# Changing an antibody Fv against a Streptomyces AraC family regulator

The target is an AraC family transcriptional regulator from Streptomyces.

Target sequence: MSTLPLTDLSVPLRALRLIGSEFAYLPAPSVSVTPVYPDRLELLFHGDGFAAFEVWREVLKLPAEGVVHRVQSSGSIGVLIVHGAFAGAEIRLVGFAPVLYPEPVGLGAGAPA

Starting Fv, with heavy (H:) and light (L:) chains each numbered sequentially: VH: QVQLVQSGAEVKKPGASVKVSCKAFGYTFTDVYIHWVRQAPGQGLEWVGWIDPGDGDIRYAQKFQGRVTMTRDTSISTAYMELSRLRSDDTAVYYCARRRHGGGRQFDSWGQGTMVTVSS VL: DIQMTQSPSSVSASVGDRVTIACQASQYIDNRVNWYQQRPGKAPQLLIYKASNLHSGVPSRFSGSGSGTDFTLTINSLQPEDFATYYCQQTYSAPYTFGGGTKLEIK

Structure prediction before any mutation:
């Protein structure tokens, strides 16, 4: 794994700045930009529900049929994930919220790799 | 060297499902995306979707949403594409290709292709 | 979806000729264009990425140019092994669409 210069992260960083300028009214996300995925702007929301996730998805015009639903291995946290693009960046939008009817231990969830 | 080796040709009837495998050699399987691209006889290339073997993350072309499932088994460095409710216009060669997480977003290595024929 | 319009759909040429293949995107895609060569019965092979970068092992007679919406692949001094079908691909925004292809045939 080679070390990337900071300029290799310019695409997602520029996309975030443009979103912040154009859609300043949106609820603030947790933001991740990483040399492991240098084209990716990842936007994460934790809350009681998926309202912030859905507002961002609609504004960024990410199609609803592309939304993946998972449950974390604990069974208590639901996860929504959708991929898209903005200003040349690869968008990953992620929402976390409690499951309304949590399952007992042993059902599992959409686990990470 | 980097190599992607796919499963053999399949003949299916309309309504059935097919699962194509793509085994990776010569690189760390979880460090790149695996893309799936198909080519109908005499036609051009059509993007189906991708899987990130590292975390199992997926993205499908809207045309295939609801009919395609992409999975992987990291213990054997293998990606899978399953297409359900097959119809005659799904007849094509299905390719897997790798793409680095960054750089130019190029598909720099391709499998040999898997012919899937759907006929009554 | 971003459409990639490739022209010509076919071209006849002789060994030693210079050939230019064009690809036009339906919207701005910066330089996110790749070019592939596909020989009959074989998988596509990468030639050019990010519009103008030559992939490792690809002969220098291949070159690419363009940005925005208009892109070209140029083959200087055609060789017998260059008779194949060529595809452009955009990777700006999924779905990562391909052009319709250009079949390069011997005259």
């Amino acid at each position: 794994m080679s070390t990337l210069p900071l300029t290799d992260l310019s695409v997602p960083l520029r996309a975030l700045r443009l979103i912040g300028s154009e859609f300043a009214y949106l609820p603030a996300p947790s933001v991740s930009v990483t040399p492991v995925y240098p084209d990716r702007l990842e936007l994460l929301f934790h809350g009681d529900g998926f309202a912030a996730f859905e507002v961002w998805r609609e504004v960024l015009k990410l199609p609803a049929e592309g939304v993946v639903h998972r449950v974390q291995s604990s069974g208590s946290i639901g996860v929504l994930i959708v991929h898209g693009a903005f200003a040349g960046a690869e968008i990953r939008l992620v929402g976390f919220a409690p499951v309304l009817y949590p399952e007992p231990v042993g059902l599992g969830a959409g686990a990470p790799a | 060297q980097v190599q992607l080796v796919q499963s053999g040709a399949e003949v299916k009837k309309p309504g059935a499902s097919v699962k194509v495998s793509c085994k990776a050699f010569g690189y760390t399987f979880t460090d790149v995306y695996i893309h799936w691209v198909r080519q109908a006889p005499g036609q051009g290339l059509e993007w189906v979707g991708w899987i990130d073997p590292g975390d199992g993350d997926i993205r499908y072309a809207q045309k295939f949403q609801g009919r395609v499932t992409m999975t992987r088994d990291t213990s054997i460095s293998t990606a899978y594409m399953e297409l359900s409710r097959l119809r005659s216009d799904d007849t094509a060669v299905y390719y897997c290709a790798r793409r680095r997480h960054g750089g130019g977003r190029q598909f720099d290595s391709w499998g040999q292709g898997t012919m899937v024929t759907v006929s009554s | 979806d971003i459409q990639m319009t490739q022209s010509p759909s076919s071209v006849s040429a002789s060994v030693g000729d210079r050939v230019t293949i064009a690809c036009q995107a339906s919207q701005y895609i910066d330089n996110r264009v790749n070019w592939y060569q596909q020989r009959p019965g074989k998988a596509p092979q990468l030639l050019i990425y990010k519009a103008s970068n030559l992939h490792s092992g690809v002969p220098s007679r291949f070159s690419g140019s363009g940005s925005g919406t208009d892109f070209t692949l140029t083959i200087n001094s055609l060789q017998p092994e260059d008779f194949a079908t060529y595809y452009c691909q955009q990777t700006y925004s999924a779905p990562y669409t391909f052009g319709g292809g250009t079949k390069l045939e011997i005259k």

All structures and shifts in binding here come from computation, not from experiment.

## Round 1: H:G54->S and H:H101->P

H:G54 in CDR-H2 has no lasting contact with the target, while H:H101 in CDR-H3 lies against target Y37 and hydrogen-bonds to the V36 backbone. Together, the changes sharply decrease predicted affinity.

The variant cannot be placed reliably on the target. Proline removes the imidazole and constrains the loop, making it a likely culprit, though neither change is tested alone.

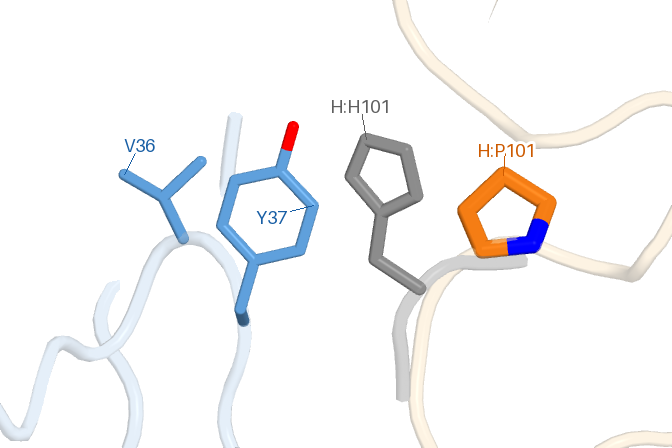
H:H101->P overlaid on the parent's pose near V36 and Y37, with the old side chain gray, the new one orange and target residues blue. Each close-up shows one of several predicted models, with close polar atoms joined by dashes; the text goes by what most predictions agree on, which may be fewer bonds.

## Round 2: H:R99->S and H:H101->F

In CDR-H3, H:R99 forms a salt bridge with target E90, and H:H101 contacts target V36 and Y37. Relative to the parent, still the starting design, modelled binding deteriorates greatly.

No dependable complex emerges. Serine cannot supply arginine's charge, and phenylalanine keeps a ring but lacks histidine's hydrogen-bonding groups. Either loss could be responsible.

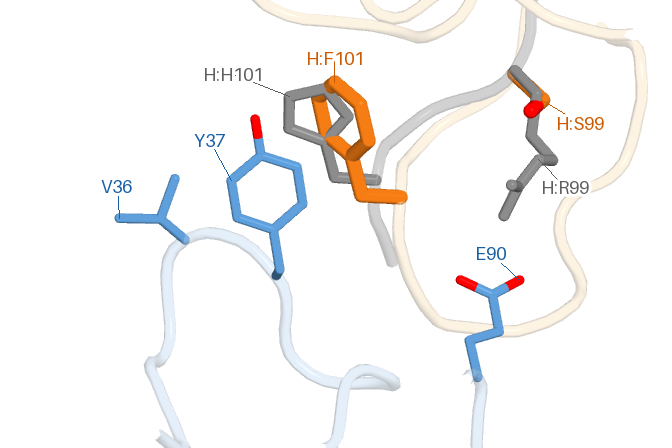
H:R99->S and H:H101->F overlaid on the parent's pose, with target V36, Y37 and E90.

## Round 3: L:S93->E

L:S93 in CDR-L3 only grazes target A85. The predicted consequence of the change is strengthened binding, and this variant becomes the parent.

L:E93 now rests against A85, although H:R105 stops packing against target E90. Alanine offers no charge to pair with, so the gain probably reflects glutamate's longer reach.

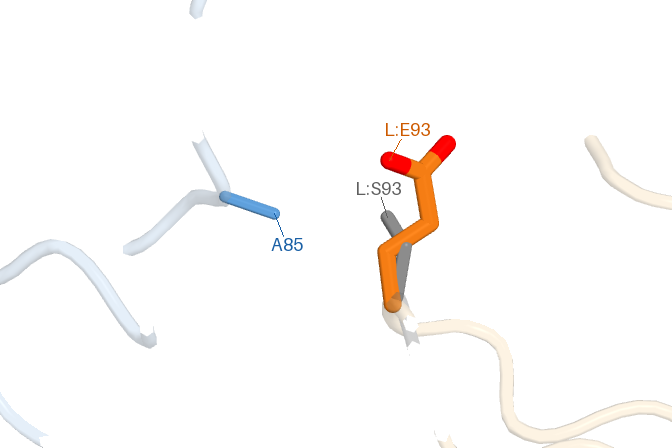
L:S93->E beside target A85.

## Round 4: H:W50->K

H:W50 in CDR-H2 leans on target H83. In the prediction, the lysine variant seems to bind far less strongly than the parent.

Its position on the target is uncertain. A flexible, charged chain is presumably a poor substitute for the broad indole surface next to the histidine.

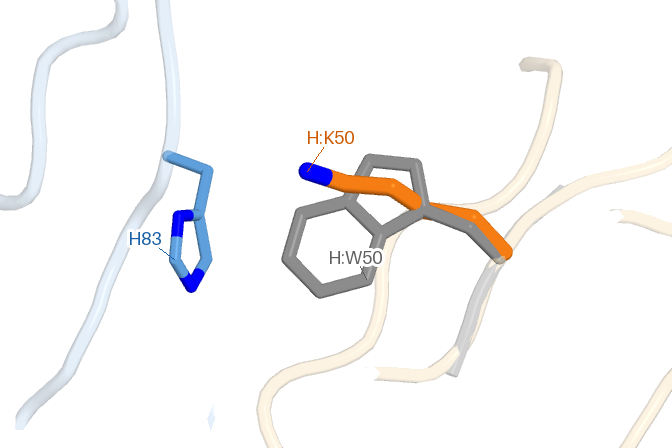
H:W50->K overlaid on the parent's pose, with target H83.

## Round 5: H:G102->K and H:R105->M

In CDR-H3, H:G102 brushes target P38 and D39. H:R105 lies against D39, forms a salt bridge with it and hydrogen-bonds to the target's G88 backbone. This variant's computed binding is much weaker than the parent's.

The new contacts cannot be trusted. Methionine retains much of arginine's length without its charge or hydrogen-bond donors, which may explain the drop, but the lysine could also contribute.

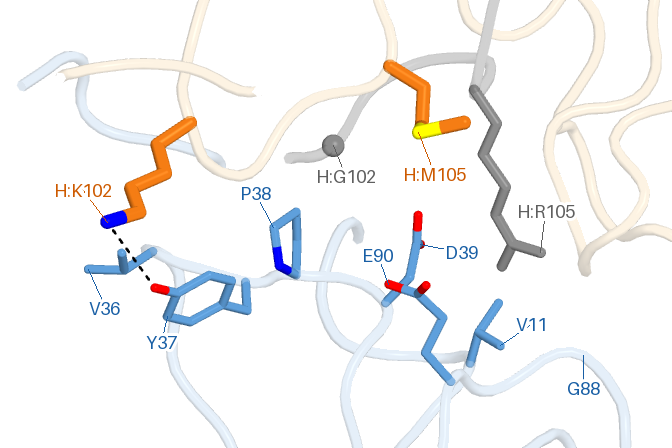
H:G102->K and H:R105->M near target P38, D39, G88 and E90.

## Round 6: H:G54->N and L:T91->V

Neither H:G54 in CDR-H2 nor L:T91 in CDR-L3 consistently touches the target. Set against the parent, the variant is a stronger predicted binder, and both changes carry forward.

H:N54 gains a hydrogen bond to target Y37, while L:V91 still has no stable contact. The added amide is the visible explanation, but an indirect effect of the valine cannot be excluded.

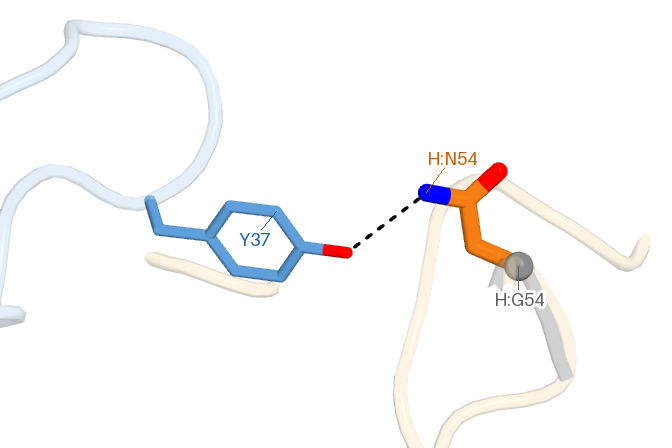
H:G54->N beside target Y37.

## Round 7: H:R105->E

H:R105 pairs with target D39 and hydrogen-bonds to the G88 backbone. Reversing its charge greatly decreases the Fv's expected affinity.

No clear binding arrangement results. Glutamate would face an acidic partner and cannot donate a hydrogen bond to a backbone carbonyl. Lost attraction would fit both this round and the methionine variant, with repulsion probably added here.

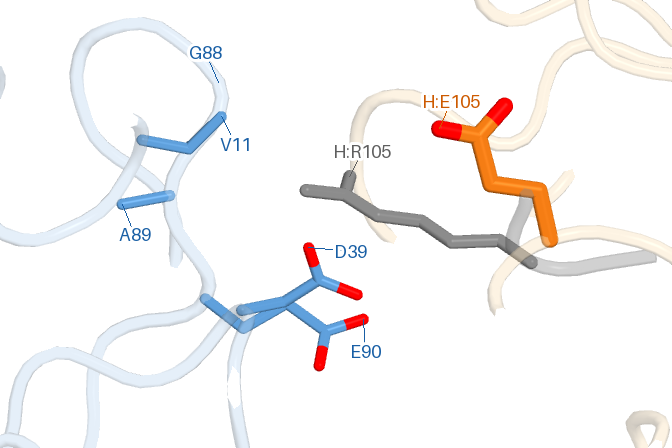
H:R105->E overlaid on the parent's pose, with target D39, G88 and E90.

## Round 8: H:R105->Y and L:E93->R

H:R105 engages target D39 and G88, and L:E93 sits against target A85. Compared with the parent, predicted binding deteriorates severely.

The complex is too uncertain to read. Tyrosine can donate a hydrogen bond but cannot form the salt bridge, consistent with a need for positive charge at H:105. The charge reversal at L:93 may carry its own cost.

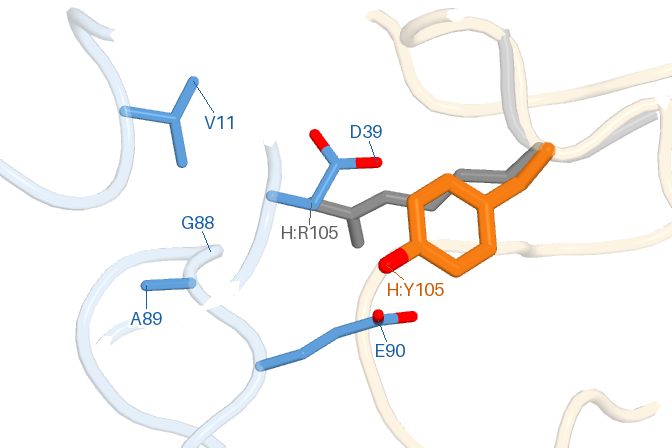
H:R105->Y overlaid on the parent's pose, with target D39, G88 and E90.

## Round 9: H:D57->R and H:R99->Y

H:D57 in CDR-H2 nestles against target H83, hydrogen-bonds to it and forms a salt bridge with target R92. H:R99 pairs with target E90. The computed consequence is greatly weakened binding.

The variant finds no convincing fit. Each change removes a charge pairing, and H:R57 would bring positive charge toward R92, so both are plausible contributors.

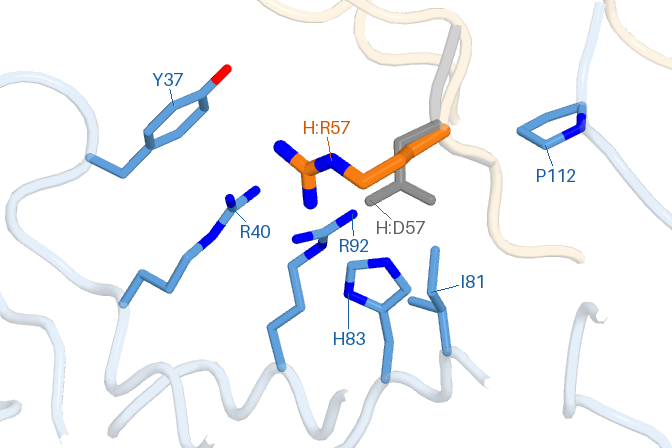
H:D57->R overlaid on the parent's pose, with target R40, H83 and R92.

## Round 10: H:W50->T

This change replaces the indole beside target H83 with a small, branched side chain. The modelled variant appears to bind less strongly than the parent.

H:T50 keeps no regular contact with the target. Taken with the lysine result, this suggests the position needs a large, flat surface to meet H83.

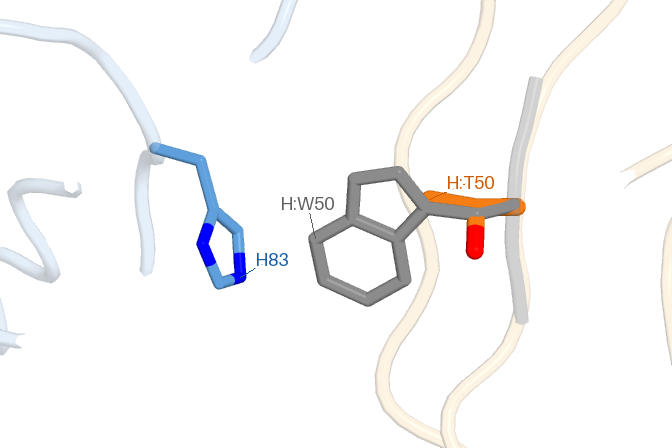
H:W50->T near target H83.

## Round 11: H:D57->Q

Here H:D57, the partner of target H83 and R92, changes alone. Binding of the glutamine variant is predicted to be far weaker than that of the parent.

Its placement is unresolved. Glutamine can still hydrogen-bond but is longer and neutral, so polarity alone seems insufficient. Aspartate's charge, its short reach or both probably matter.

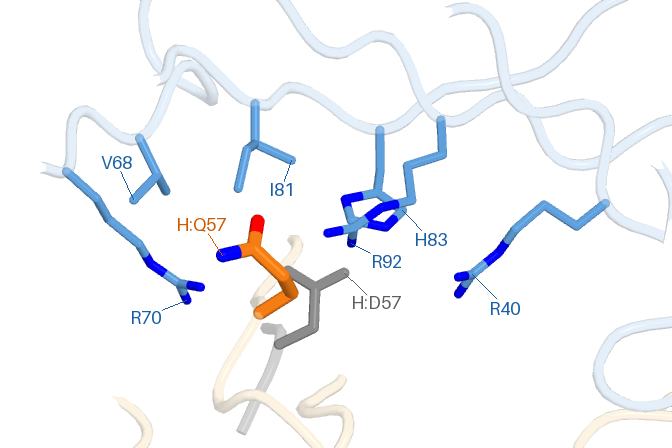
H:D57->Q among target R40, R70, H83 and R92.

## Round 12: L:R32->D

L:R32 in CDR-L1 forms a salt bridge with target D39. Set against the parent, the aspartate variant is expected to be a weaker binder.

L:D32 has no persistent target contact, and H:H101 loses its hydrogen bond to the target's V36 backbone. Removing a positive partner of D39 may loosen the hold on that whole loop.

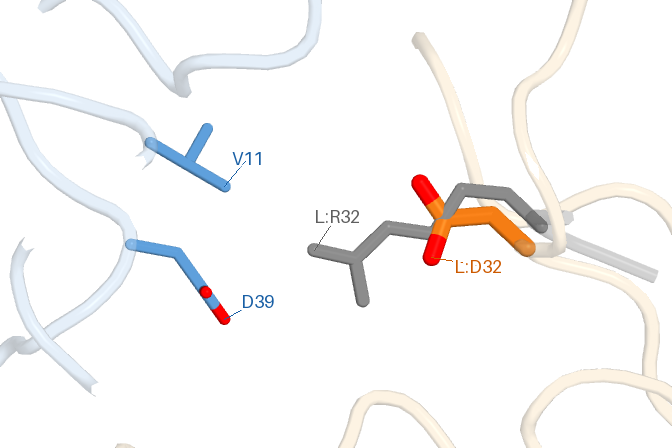
L:R32->D near target V11 and D39.

## Round 13: H:D52->S and H:D57->F

In CDR-H2, H:D52 touches and hydrogen-bonds to target Y37, while H:D57 engages target H83 and R92. These changes steeply decrease computed affinity.

No trustworthy binding geometry remains. Serine may be too short to reach Y37, and phenylalanine cannot reproduce the polar bonds of H:D57. Their shares of the loss cannot be separated.

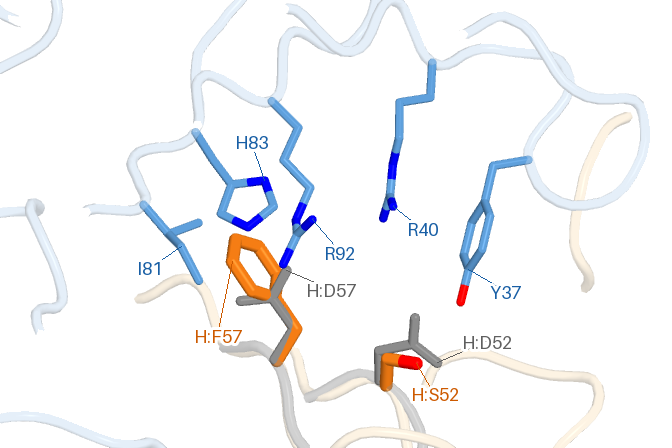
H:D52->S and H:D57->F overlaid on the parent's pose, with target Y37, H83 and R92.

## Round 14: H:G102->R

H:G102 in CDR-H3 makes only glancing contact with target P38 and D39. Relative to the parent, predicted binding improves, and the change is kept.

H:R102 lies along target L4, V36 and P38 and hydrogen-bonds to the P35 backbone. Elsewhere, H:R99 gains a salt bridge to target D39 and framework H:Q65 settles against target E65, while H:H101 loses its bond to the V36 backbone.

Arginine's long chain and polar tip probably reach surface that glycine leaves unused. Since a long cation can fit here, suspicion in round 5 falls more on H:R105->M, though lysine need not behave like arginine.

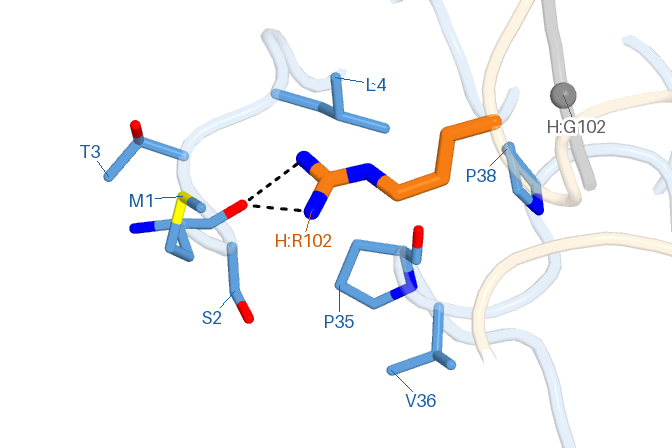
H:G102->R with target L4, P35, V36 and P38.

## Round 15: H:D57->W

H:D57 holds target H83 through packing and a hydrogen bond, and target R92 through charge. The modelled consequence of the change is drastically weakened binding.

H:W57 still touches H83, but the hydrogen bond and salt bridge are gone. H:W50 and H:R59 also lose their packing against H83, and H:Q65 loses its bond to the target's E65 backbone. A new hydrogen bond from H:Y33 to target E90 apparently cannot compensate. Losing the carboxylate is the likely thread through every replacement here, and the bulky indole may also displace its neighbours.

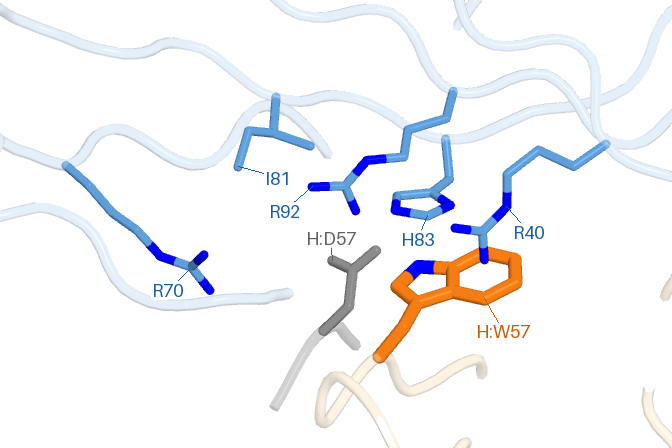
H:D57->W among target R40, I81, H83 and R92.

## The resulting design

The best design is the round 14 variant, carrying H:G54->N, H:G102->R, L:T91->V and L:S93->E. It is predicted to bind far better than the start, and its interface is modelled with confidence.

Final Fv: VH: QVQLVQSGAEVKKPGASVKVSCKAFGYTFTDVYIHWVRQAPGQGLEWVGWIDPNDGDIRYAQKFQGRVTMTRDTSISTAYMELSRLRSDDTAVYYCARRRHRGGRQFDSWGQGTMVTVSS VL: DIQMTQSPSSVSASVGDRVTIACQASQYIDNRVNWYQQRPGKAPQLLIYKASNLHSGVPSRFSGSGSGTDFTLTINSLQPEDFATYYCQQVYEAPYTFGGGTKLEIK

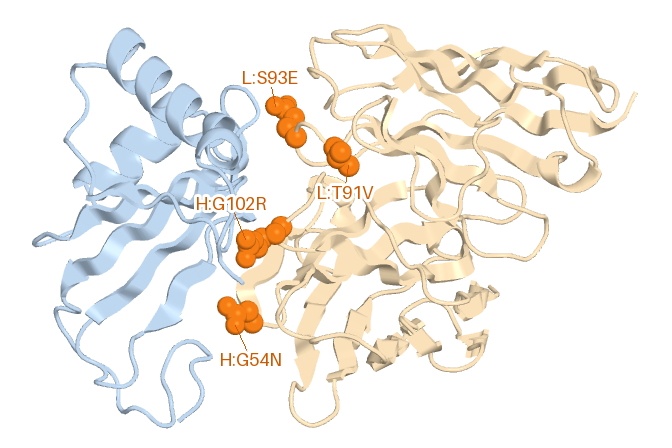
The whole final complex, with the target pale blue, the binder pale orange and side chains that differ from the start as orange spheres.

## What this target wants from a binder

The predictions favor positive charge facing target D39 and E90. H:R99, H:R105 and L:R32 converge on D39, while H:R99 and L:Y96 engage E90. Single changes support keeping arginine at H:105 and L:32, whereas the case for H:R99 rests on contacts and paired changes.

Around target H83 and R92, they favor a short acid at H:57 and a large aromatic at H:50. Target Y37 is met by the rings of H:Y33 and H:H101 and by hydrogen bonds from H:D52 and H:N54, though none of these is tested alone.

Predicted gains come where small residues make little or no contact. Arginine is favored at H:102, glutamate at L:93, and asparagine at H:54 together with valine at L:91.

The predictions argue against acids facing D39, against lysine or threonine at H:50, and against neutral, bulky or positive replacements for H:D57. They favor keeping the existing charge pairs and aromatic packing while extending side chains toward unused surface nearby.